# Fitting a minibinder to glyceraldehyde-3-phosphate dehydrogenase

A phenylalanine near the start of the target's last helix heads a strip of greasy side chains, flanked by a shorter helix and several loops. The target is bacterial glyceraldehyde-3-phosphate dehydrogenase, and a 90-residue helical minibinder lies across this site. All structures and binding effects described here come from a prediction model, with no laboratory measurement behind them.

Target sequence: MGSCTTNCLAPIVKILQKEFGIEYGLMTTIHSFTNDQVVLDEPHKDLRRARAAAISMIPTTTGAAKAISEVIPELKGKLDGLAIRVPTPNVSLVDFVATLSTKTTKEDINKRFKEYAEGPMKGILACSEEPLVSRDFNGNSHSSIVDMDNTTVIGGNMIKVLSWYDNEWGFSNRMFDLLSFVMK

Starting binder: GKEEKRKALFEFLKEMELYVKGESELEDVKEAYKRFASLLYGEDNEKVHFGLMFLQSMFDYADDMSEDDVRREFEKIHKLMIDFIEKILQ

Predicted structure:
């Protein structure tokens, strides 16, 4: 479950780091509610998580952004993030803001995302150009689906990228890919 | 080589099985994972890279869960991995 957040963010971060360089980045995941959230207000050791998931937006901690530095060591100490749990089952949305080391445009960033989605990250990363909402991504097998219309660049180097993910489905597909590699 | 990777994978799966049964500790599973993952970090393959990130997250989120919940999650993941291996080898 938390692994899907890291897997949604990681392709985006890897591309941005390789193509442009990331100085610092912050992620917010607008996250569907999880099994340890209560449907109604109940006691919980985390006072914010004690609130009913079906009726509240709940800020909470996540290690998902920092976990990327385990695989991309250059980013150690440069990424952080949090989750805001919202009353939506299943599909979540990563909002990633970063300062890049080089200047670029929305068009260039989106072009790079498309190139990777059609090439080395085919099946892992997808790009959506349609004005879709969270429910439209239910059951999508990609770990990360960039919402290209919402890619934003200010001053050439401060950027925002939105990417959708299905909390349940992407995990199974990435596991199958890994096992196929090892066993074949 | 390939045989080393497969051996490490099955050692990791075996340790998961022992942990689910209460016959080993979570740290033992983590060490078996590290041995498996260490053989794959150098691969130039995005599917390997992101698959390892998923597996690593199992341990990262275990700290926020009860031991019983961790065992139930590991049991589900172990079964999924075995089922996938059987499908791959059919």
């Amino acid at each position: 479950m938390g692994s899907c957040t890291t897997n949604c963010l990681a392709p985006i971060v890897k591309i941005l780091q390789k193509e442009f360089g990331i100085e610092y980045g912050l992620m917010t995941t607008i996250h569907s509610f999880t099994n340890d959230q209560v449907v109604l207000d109940e006691p919980h050791k985390d006072l914010r998580r004690a609130r009913a998931a079906a009726i509240s937006m709940i800020p909470t901690t996540t290690g998902a952004a920092k976990a990327i530095s385990e695989v991309i060591p250059e980013l150690k100490g440069k990424l952080d993030g949090l989750a805001i749990r919202v009353p939506t089952p299943n599909v979540s949305l990563v909002d990633f803001v970063a300062t890049l080391s080089t200047k670029t445009t929305k068009e260039d960033i989106n072009k790079r995302f498309k190139e990777y989605a059609e090439g080395p990250m085919k099946g892992i990363l997808a790009c959506s150009e349609e004005p879709l909402v969270s429910r439209d991504f239910n059951g999508n097998s990609h770990s990360s689906i960039v919402d290209m219309d919402n890619t934003t660049v200010i001053g050439g180097n401060m950027i925002k990228v939105l990417s959708w993910y299905d909390n349940e489905w992407g995990f199974s597909n990435r596991m199958f890919d890994l096992l196929s590699f090892v066993m074949k | 080589g390939k045989e080393e990777k497969r051996k490490a994978l099955f050692e990791f799966l075996k340790e998961m099985e022992l942990y689910v049964k209460g016959e080993s500790e979570l740290e033992d599973v983590k060490e078996a994972y590290k041995r498996f993952a260490s053989l794959l970090y150098g691969e130039d393959n995005e599917k390997v890279h992101f698959g390892l990130m998923f597996l690593q997250s199992m341990f990262d989120y275990a700290d926020d869960m009860s031991e019983d919940d961790v065992r139930r999650e590991f049991e589900k993941i172990h079964k999924l991995m075995i089922d996938f291996i059987e499908k791959i080898l059919q």

That phenylalanine is the target's Phe171. Substitutions are always in the binder, and each mutant is compared with the parent, the best design up to that point.

## Mutant 1

What comes of tryptophan in place of Phe36, methionine in place of Phe50 and aspartate in place of Phe84?

The mutant is a poorer predicted binder, so the parent stays. Trp36 adds the target's Leu178, but Met50 trades target Ala10 and Met121 for Asn7 and Arg174. Asp84 loses target Ser172 and Met175 and puts a charge beside Phe176 and Leu179, where shedding water is probably costly.

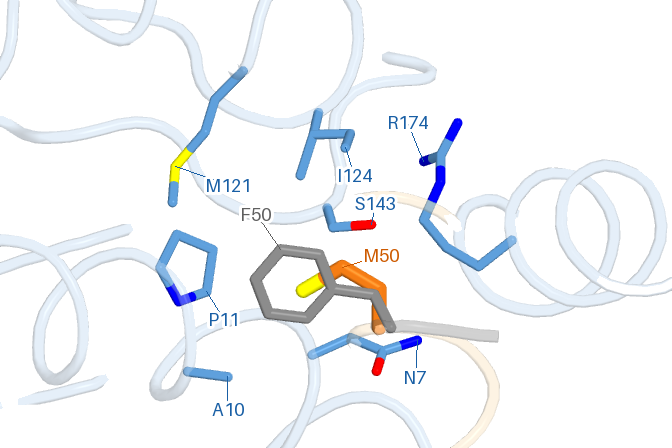
Methionine in place of Phe50 near target Pro11, Met121 and Ile124, with the old side chain gray, the new one orange and target residues blue. Here and below, any dashes link polar atoms that lie close in one sampled model; only those that persist from model to model count as bonds in the text.

## Mutant 2

How does the binder fare with methionine in place of Glu43 and tryptophan in place of both Met53 and Met81?

It is a poorer predicted binder and is dropped. All three positions keep their partners, and Trp53, in helix 3, also reaches the target's Ile68. However, binder Leu55 and Ile85 lose target Leu178 and Leu179, respectively. The bulky rings may disturb neighbouring packing.

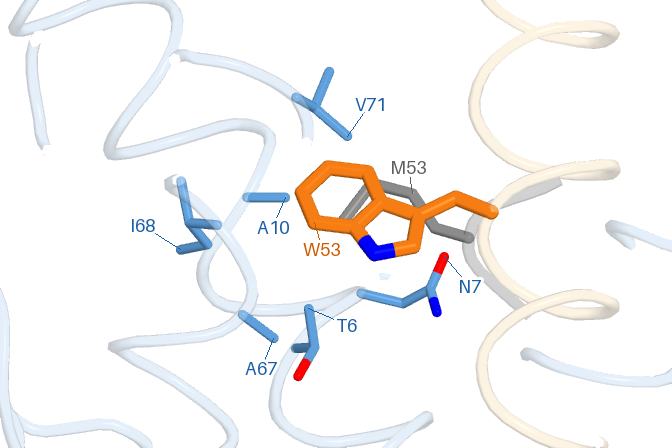
Tryptophan in place of Met53, near target Thr6, Ala10, Ile68 and Val71.

## Mutant 3

What follows from lysine in place of Arg6, threonine in place of Val48 and leucine in place of Phe54?

The mutant is about as good a predicted binder as the parent, which is retained. Lys6 lacks arginine's hydrogen bonds to the target backbone at Val182 and Met183, and Thr48 switches from target Phe181 to Leu178. Leu54 keeps the ring's partners, including target Phe171, suggesting that aromaticity is dispensable there.

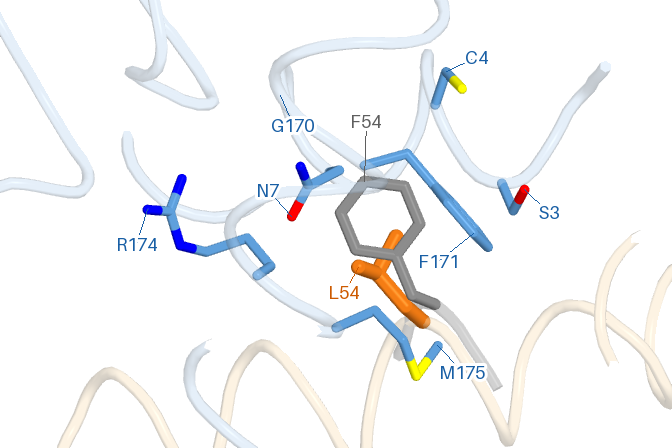
Leucine in place of Phe54, near target Asn7, Phe171 and Arg174.

## Mutant 4

Suppose the binder has asparagine in place of Lys5, tyrosine in place of Asp60 and glutamate in place of Tyr61. What happens?

This is a better predicted binder and becomes the parent. In the loop after helix 3, Asp60 only grazed the target, whereas Tyr60 rests against target Glu70 and hydrogen-bonds to it. Replacing an acid with a donor near that glutamate may outweigh the hydrogen bonds Tyr61 made to target Gly2 and Thr62. Position 5 remains marginal.

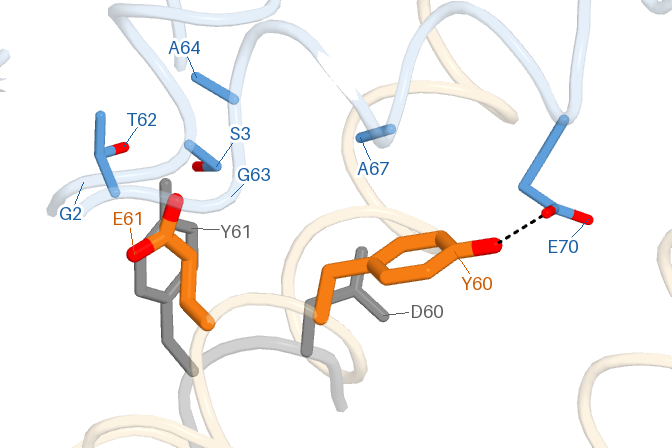
Tyrosine in place of Asp60 and glutamate in place of Tyr61, near target Gly2, Thr62 and Glu70.

## Mutant 5

What is the effect of tryptophan in place of Lys47, leucine in place of Phe54 and alanine in place of Asp64?

A poorer predicted binder results, and the parent stands. Trp47 and Leu54 both touch more of the target, while Ala64 stays peripheral. Leu54 was tolerated in mutant 3, so one suspect is the loss of lysine's positive charge beside target Asp177.

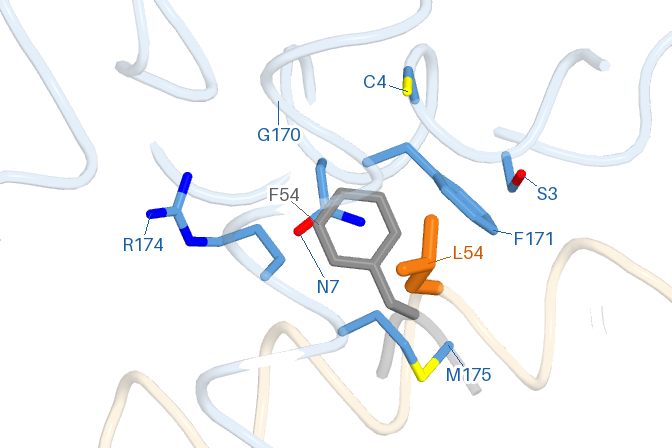
Leucine in place of Phe54, near target Phe171, Arg174 and Met175.

## Mutant 6

What about lysine in place of Asn5, with alanine in place of Phe36?

The mutant is neither a better nor a poorer predicted binder and is not kept. Neither new residue holds a lasting contact, so helix 2 loses its ring against target Val182. New hydrogen bonds from binder Lys2 and Arg6 to the nearby target backbone may compensate.

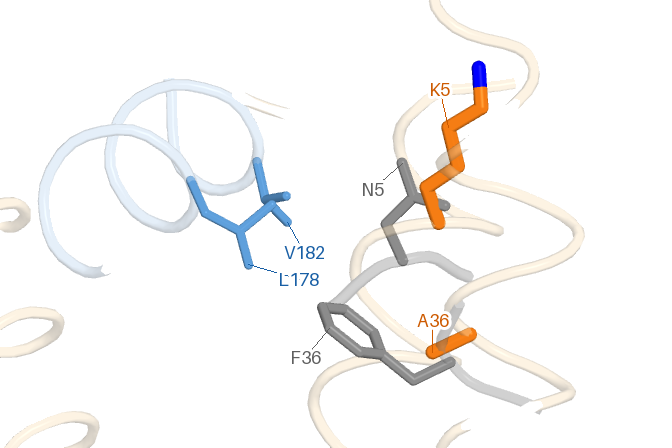
Alanine in place of Phe36 and lysine in place of Asn5, near target Leu178 and Val182.

## Mutant 7

How does helix 3 respond to tyrosine in place of Phe50 and arginine in place of Leu52?

The parent stays, as the mutant is a poorer predicted binder. Tyr50 keeps target Ala10, Pro11 and Ile124 but loses Met121. Arg52 only brushes target Leu178, against which leucine sat. Both substitutions bring polar groups to nonpolar surfaces, and either could be responsible.

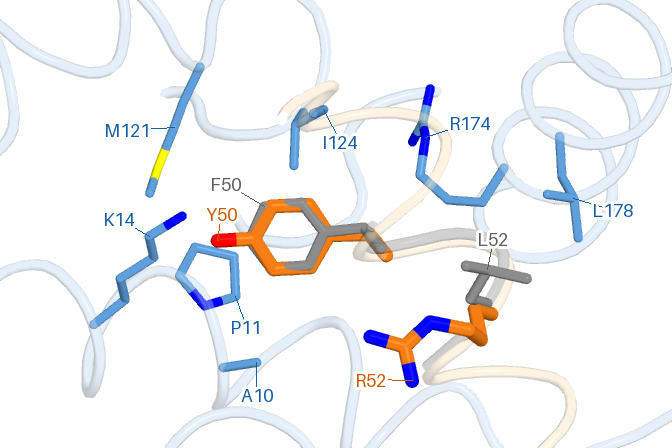
Tyrosine in place of Phe50 and arginine in place of Leu52, near target Pro11, Met121 and Leu178.

## Mutant 8

What do glutamate in place of Arg6, serine in place of Phe54 and leucine in place of Ile88 produce?

They give a better predicted binder, and all three carry forward. Ser54 still touches target Phe171 and hydrogen-bonds to Asn7, which a phenyl ring cannot do. Leu88, in helix 4, exchanges target Lys184 for Met183, a more natural hydrophobic partner. Either gain could offset Glu6 lacking arginine's hydrogen bond to the target backbone.

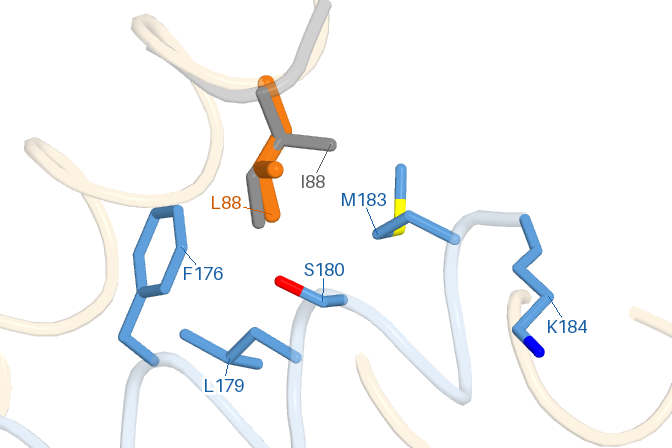
Leucine in place of Ile88, near target Phe176, Leu179, Met183 and Lys184.

## Mutant 9

Where do phenylalanine in place of Leu40, arginine in place of Phe84 and valine in place of Ile85 lead?

As a predicted binder, the mutant is level with the parent, which remains. Phe40 adds target Val182, and Val85 adds Met183. Arg84 loses target Ser172 and Met175 but hydrogen-bonds to Ser180. Unlike aspartate, arginine has a long hydrocarbon stem, which may suit target Phe176 and Leu179.

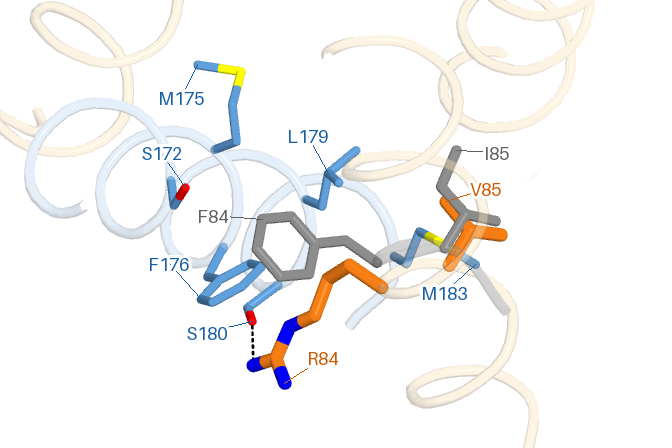
Arginine in place of Phe84 and valine in place of Ile85, near target Phe176, Leu179, Ser180 and Met183.

## Mutant 10

What happens with alanine in place of Val48 and arginine in place of Lys76?

The pair makes a poorer predicted binder and is discarded. Ala48 keeps target Phe181 and adds Leu178, while position 76 stays at the fringe. Elsewhere, binder Glu46 and Met53 lose target Pro120 and Thr6, respectively. The smaller alanine may let helix 3 shift, though the contacts leave the cause uncertain.

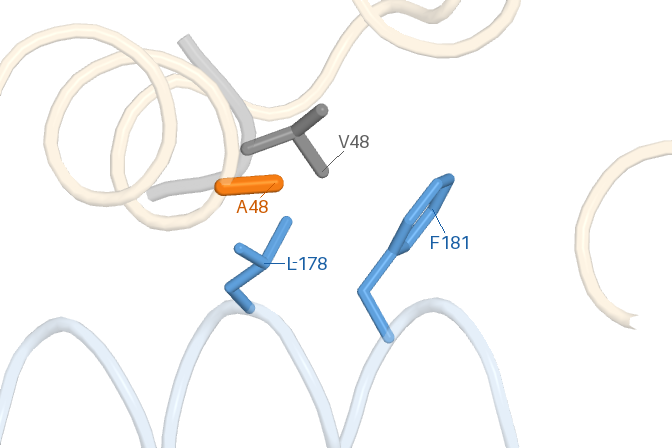
Alanine in place of Val48, near target Leu178 and Phe181.

## Mutant 11

What results from valine in place of Met53 and arginine in place of Met65?

The mutant is a better predicted binder and takes over as the parent. Valine gives up target Thr6 and Ala10, keeping only Val71, and Arg65 loses a backbone hydrogen bond to target Lys45. Binder His49 now meets target Lys14. Perhaps a compact residue at 53 lets the helix settle, but the contacts alone do not explain the gain.

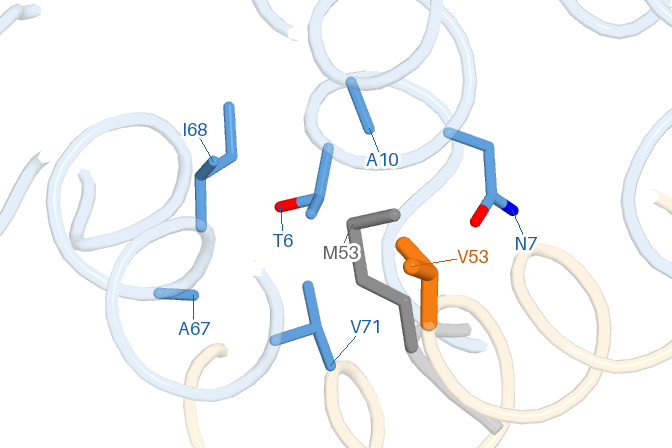
Valine in place of Met53, near target Thr6, Ala10 and Val71.

## Mutant 12

How do leucine in place of Phe50 and arginine in place of Leu89 work out?

They yield a poorer predicted binder, leaving the parent unchanged. Arg89 still touches target Met183, now bringing a charge to it. Leu50 loses target Lys14 and Met121. Leucine is nonpolar, so this pocket may need the reach of a ring as well as greasiness.

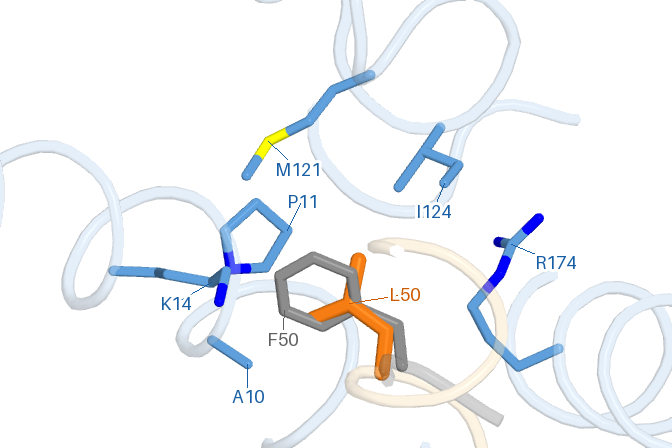
Leucine in place of Phe50, near target Lys14, Met121 and Ile124.

## Mutant 13

What if helix 4 carries leucine in place of Phe84 and phenylalanine in place of Leu88?

The mutant is a comparable predicted binder and is not adopted. Leu84 loses target Ser172 and Phe88 loses Met183, but both still cover target Phe176 and Leu179. This patch seems to accept either hydrophobic shape.

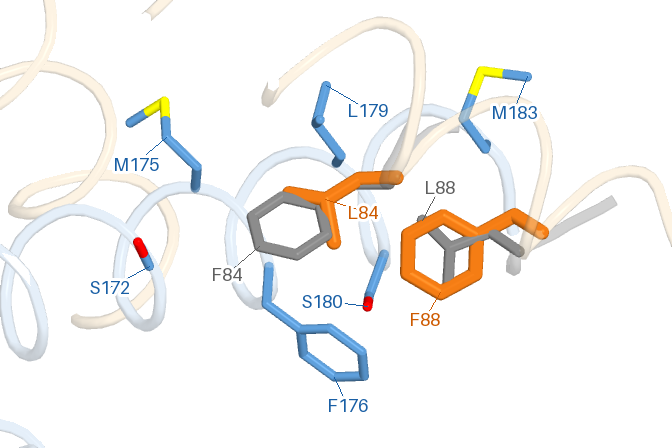
Leucine in place of Phe84 and phenylalanine in place of Leu88, near target Phe176 and Leu179.

## Mutant 14

What comes of glutamine in place of Glu43, tyrosine in place of Phe50 and histidine in place of Glu73?

This is a far poorer predicted binder, and the parent is kept. Gln43 stays on target Phe181, but Tyr50 loses Lys14 and Met121, and His73 lacks glutamate's hydrogen bond to the backbone of target Gly2. Both Tyr50 mutants fall short, suggesting that the hydroxyl fits badly. Losing the anchor at 73 may deepen this drop.

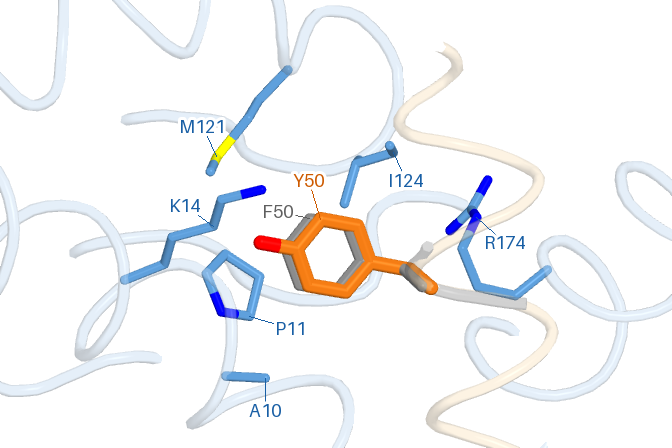
Tyrosine in place of Phe50, near target Pro11, Lys14 and Met121.

## Mutant 15

How does the design fare with phenylalanine in place of Glu6, tyrosine in place of Phe36 and asparagine in place of Gln56?

It is a poorer predicted binder and is set aside. Phe6 gains target Val182, but binder Leu9 and Phe10 lose Val182 and Met183, respectively, so the ring may simply displace its neighbours. Tyr36 loses target Leu178, and the shorter Asn56 hardly reaches Glu70.

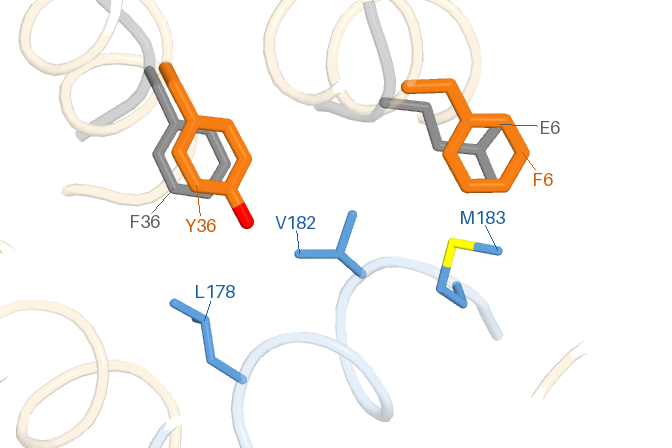
Phenylalanine in place of Glu6 and tyrosine in place of Phe36, near target Leu178, Val182 and Met183.

## Mutant 16

What follows from serine in place of Glu25, tyrosine in place of His49 and valine in place of Ile85?

The result is a better predicted binder, and the new parent. Tyr49 keeps histidine's contact with target Lys14, extends to Val71 and hydrogen-bonds to that residue's backbone. Val85 adds target Met183, while position 25 stays off the interface. Val85 also appeared in the neutral mutant 9, making tyrosine the likelier contributor.

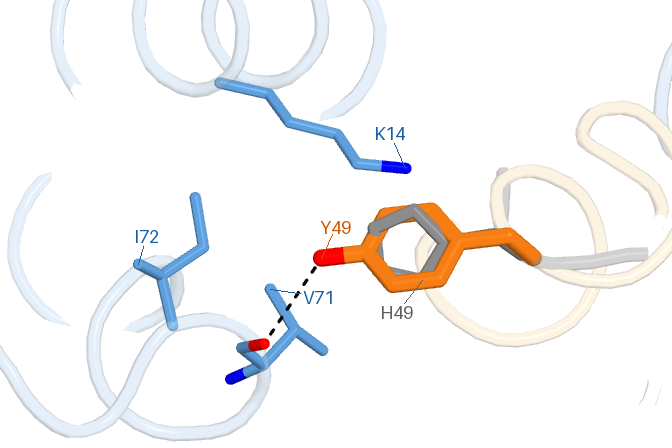
Tyrosine in place of His49, near target Lys14, Val71 and Ile72.

## Mutant 17

What is the effect of isoleucine in place of Leu40 and proline in place of Tyr49?

The mutant is a far poorer predicted binder, so the parent stands. Ile40 preserves leucine's contacts with target Phe181 and Val182. Pro49 abandons target Lys14 and Val71 for Leu178 and Phe181. Proline also lacks the backbone hydrogen used in helical bonding and probably distorts helix 3.

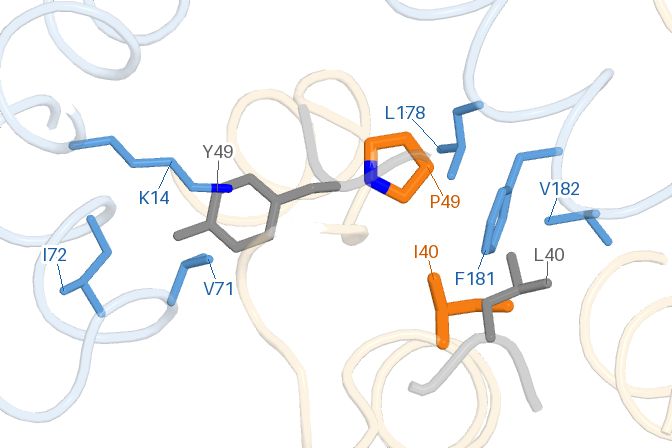
Proline in place of Tyr49 and isoleucine in place of Leu40, near target Lys14, Val71 and Phe181.

## Mutant 18

What do glycine in place of Ser57 and arginine in place of Lys76 do?

They make a better predicted binder, and both are kept. Serine rested on target Thr6, whereas glycine only skims the area, and Arg76 just brushes target Glu168. Binder Tyr49 loses target Val71, while Tyr41 gains it and Phe50 meets Lys14. Arg76 also featured in the poorer mutant 10, so glycine allowing a closer fit is a plausible but unproven explanation.

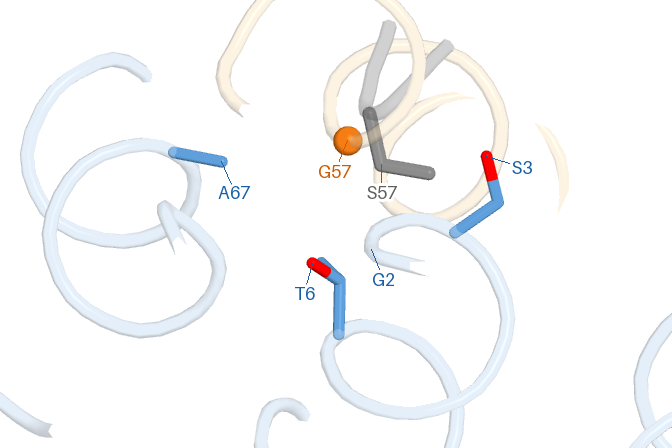
Glycine in place of Ser57, near target Gly2, Ser3, Thr6 and Ala67.

## The resulting design

Mutant 18 is the best overall, a far better predicted binder than the starting design, with a confidently modelled interface.

Final binder: GKEENEKALFEFLKEMELYVKGESSLEDVKEAYKRFASLLYGEDNEKVYFGLVSLQGMFYEADDRSEDDVRREFERIHKLMIDFVEKLLQ

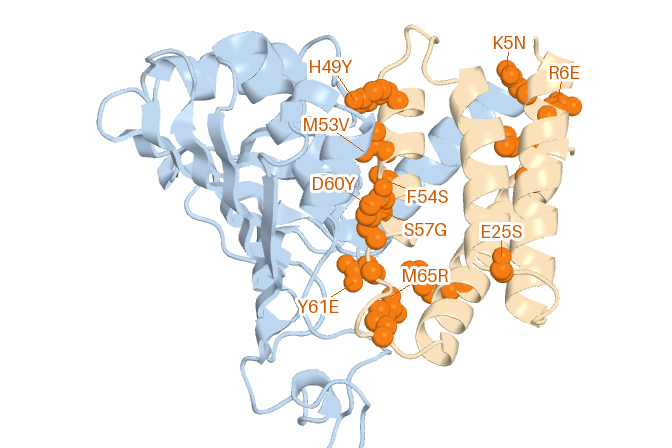
The whole final complex, with the target pale blue, the binder pale orange and side chains that differ from the start as orange spheres.

## What this target wants

Binder helices 3 and 4 carry most of the interface. Because substitutions came in groups, individual preferences remain inferences.

The predictions favor phenylalanine at binder position 50, against target Ala10, Pro11, Lys14, Met121 and Ile124. Every mutant replacing it loses Met121 and is a poorer predicted binder. Further along helix 3, they favor small residues: valine at 53, serine at 54 to hydrogen-bond with target Asn7, and glycine at 57.

They also favor hydrophobic side chains at binder positions 77, 80, 81, 84, 85, 88 and 89, covering the target strip from Phe171 to Met183, with some latitude at 84 and 88. Binder Phe36, Leu40, Val48 and Leu52 cover its other flank. At the edges, the preferred design has Tyr49 and Glu46 beside target Lys14, Tyr60 beside target Glu70, and Glu73 bonded to the target backbone.

The predictions argue against proline at binder position 49, aspartate at 84, arginine at 52 or 89, and tryptophans added merely to touch more surface.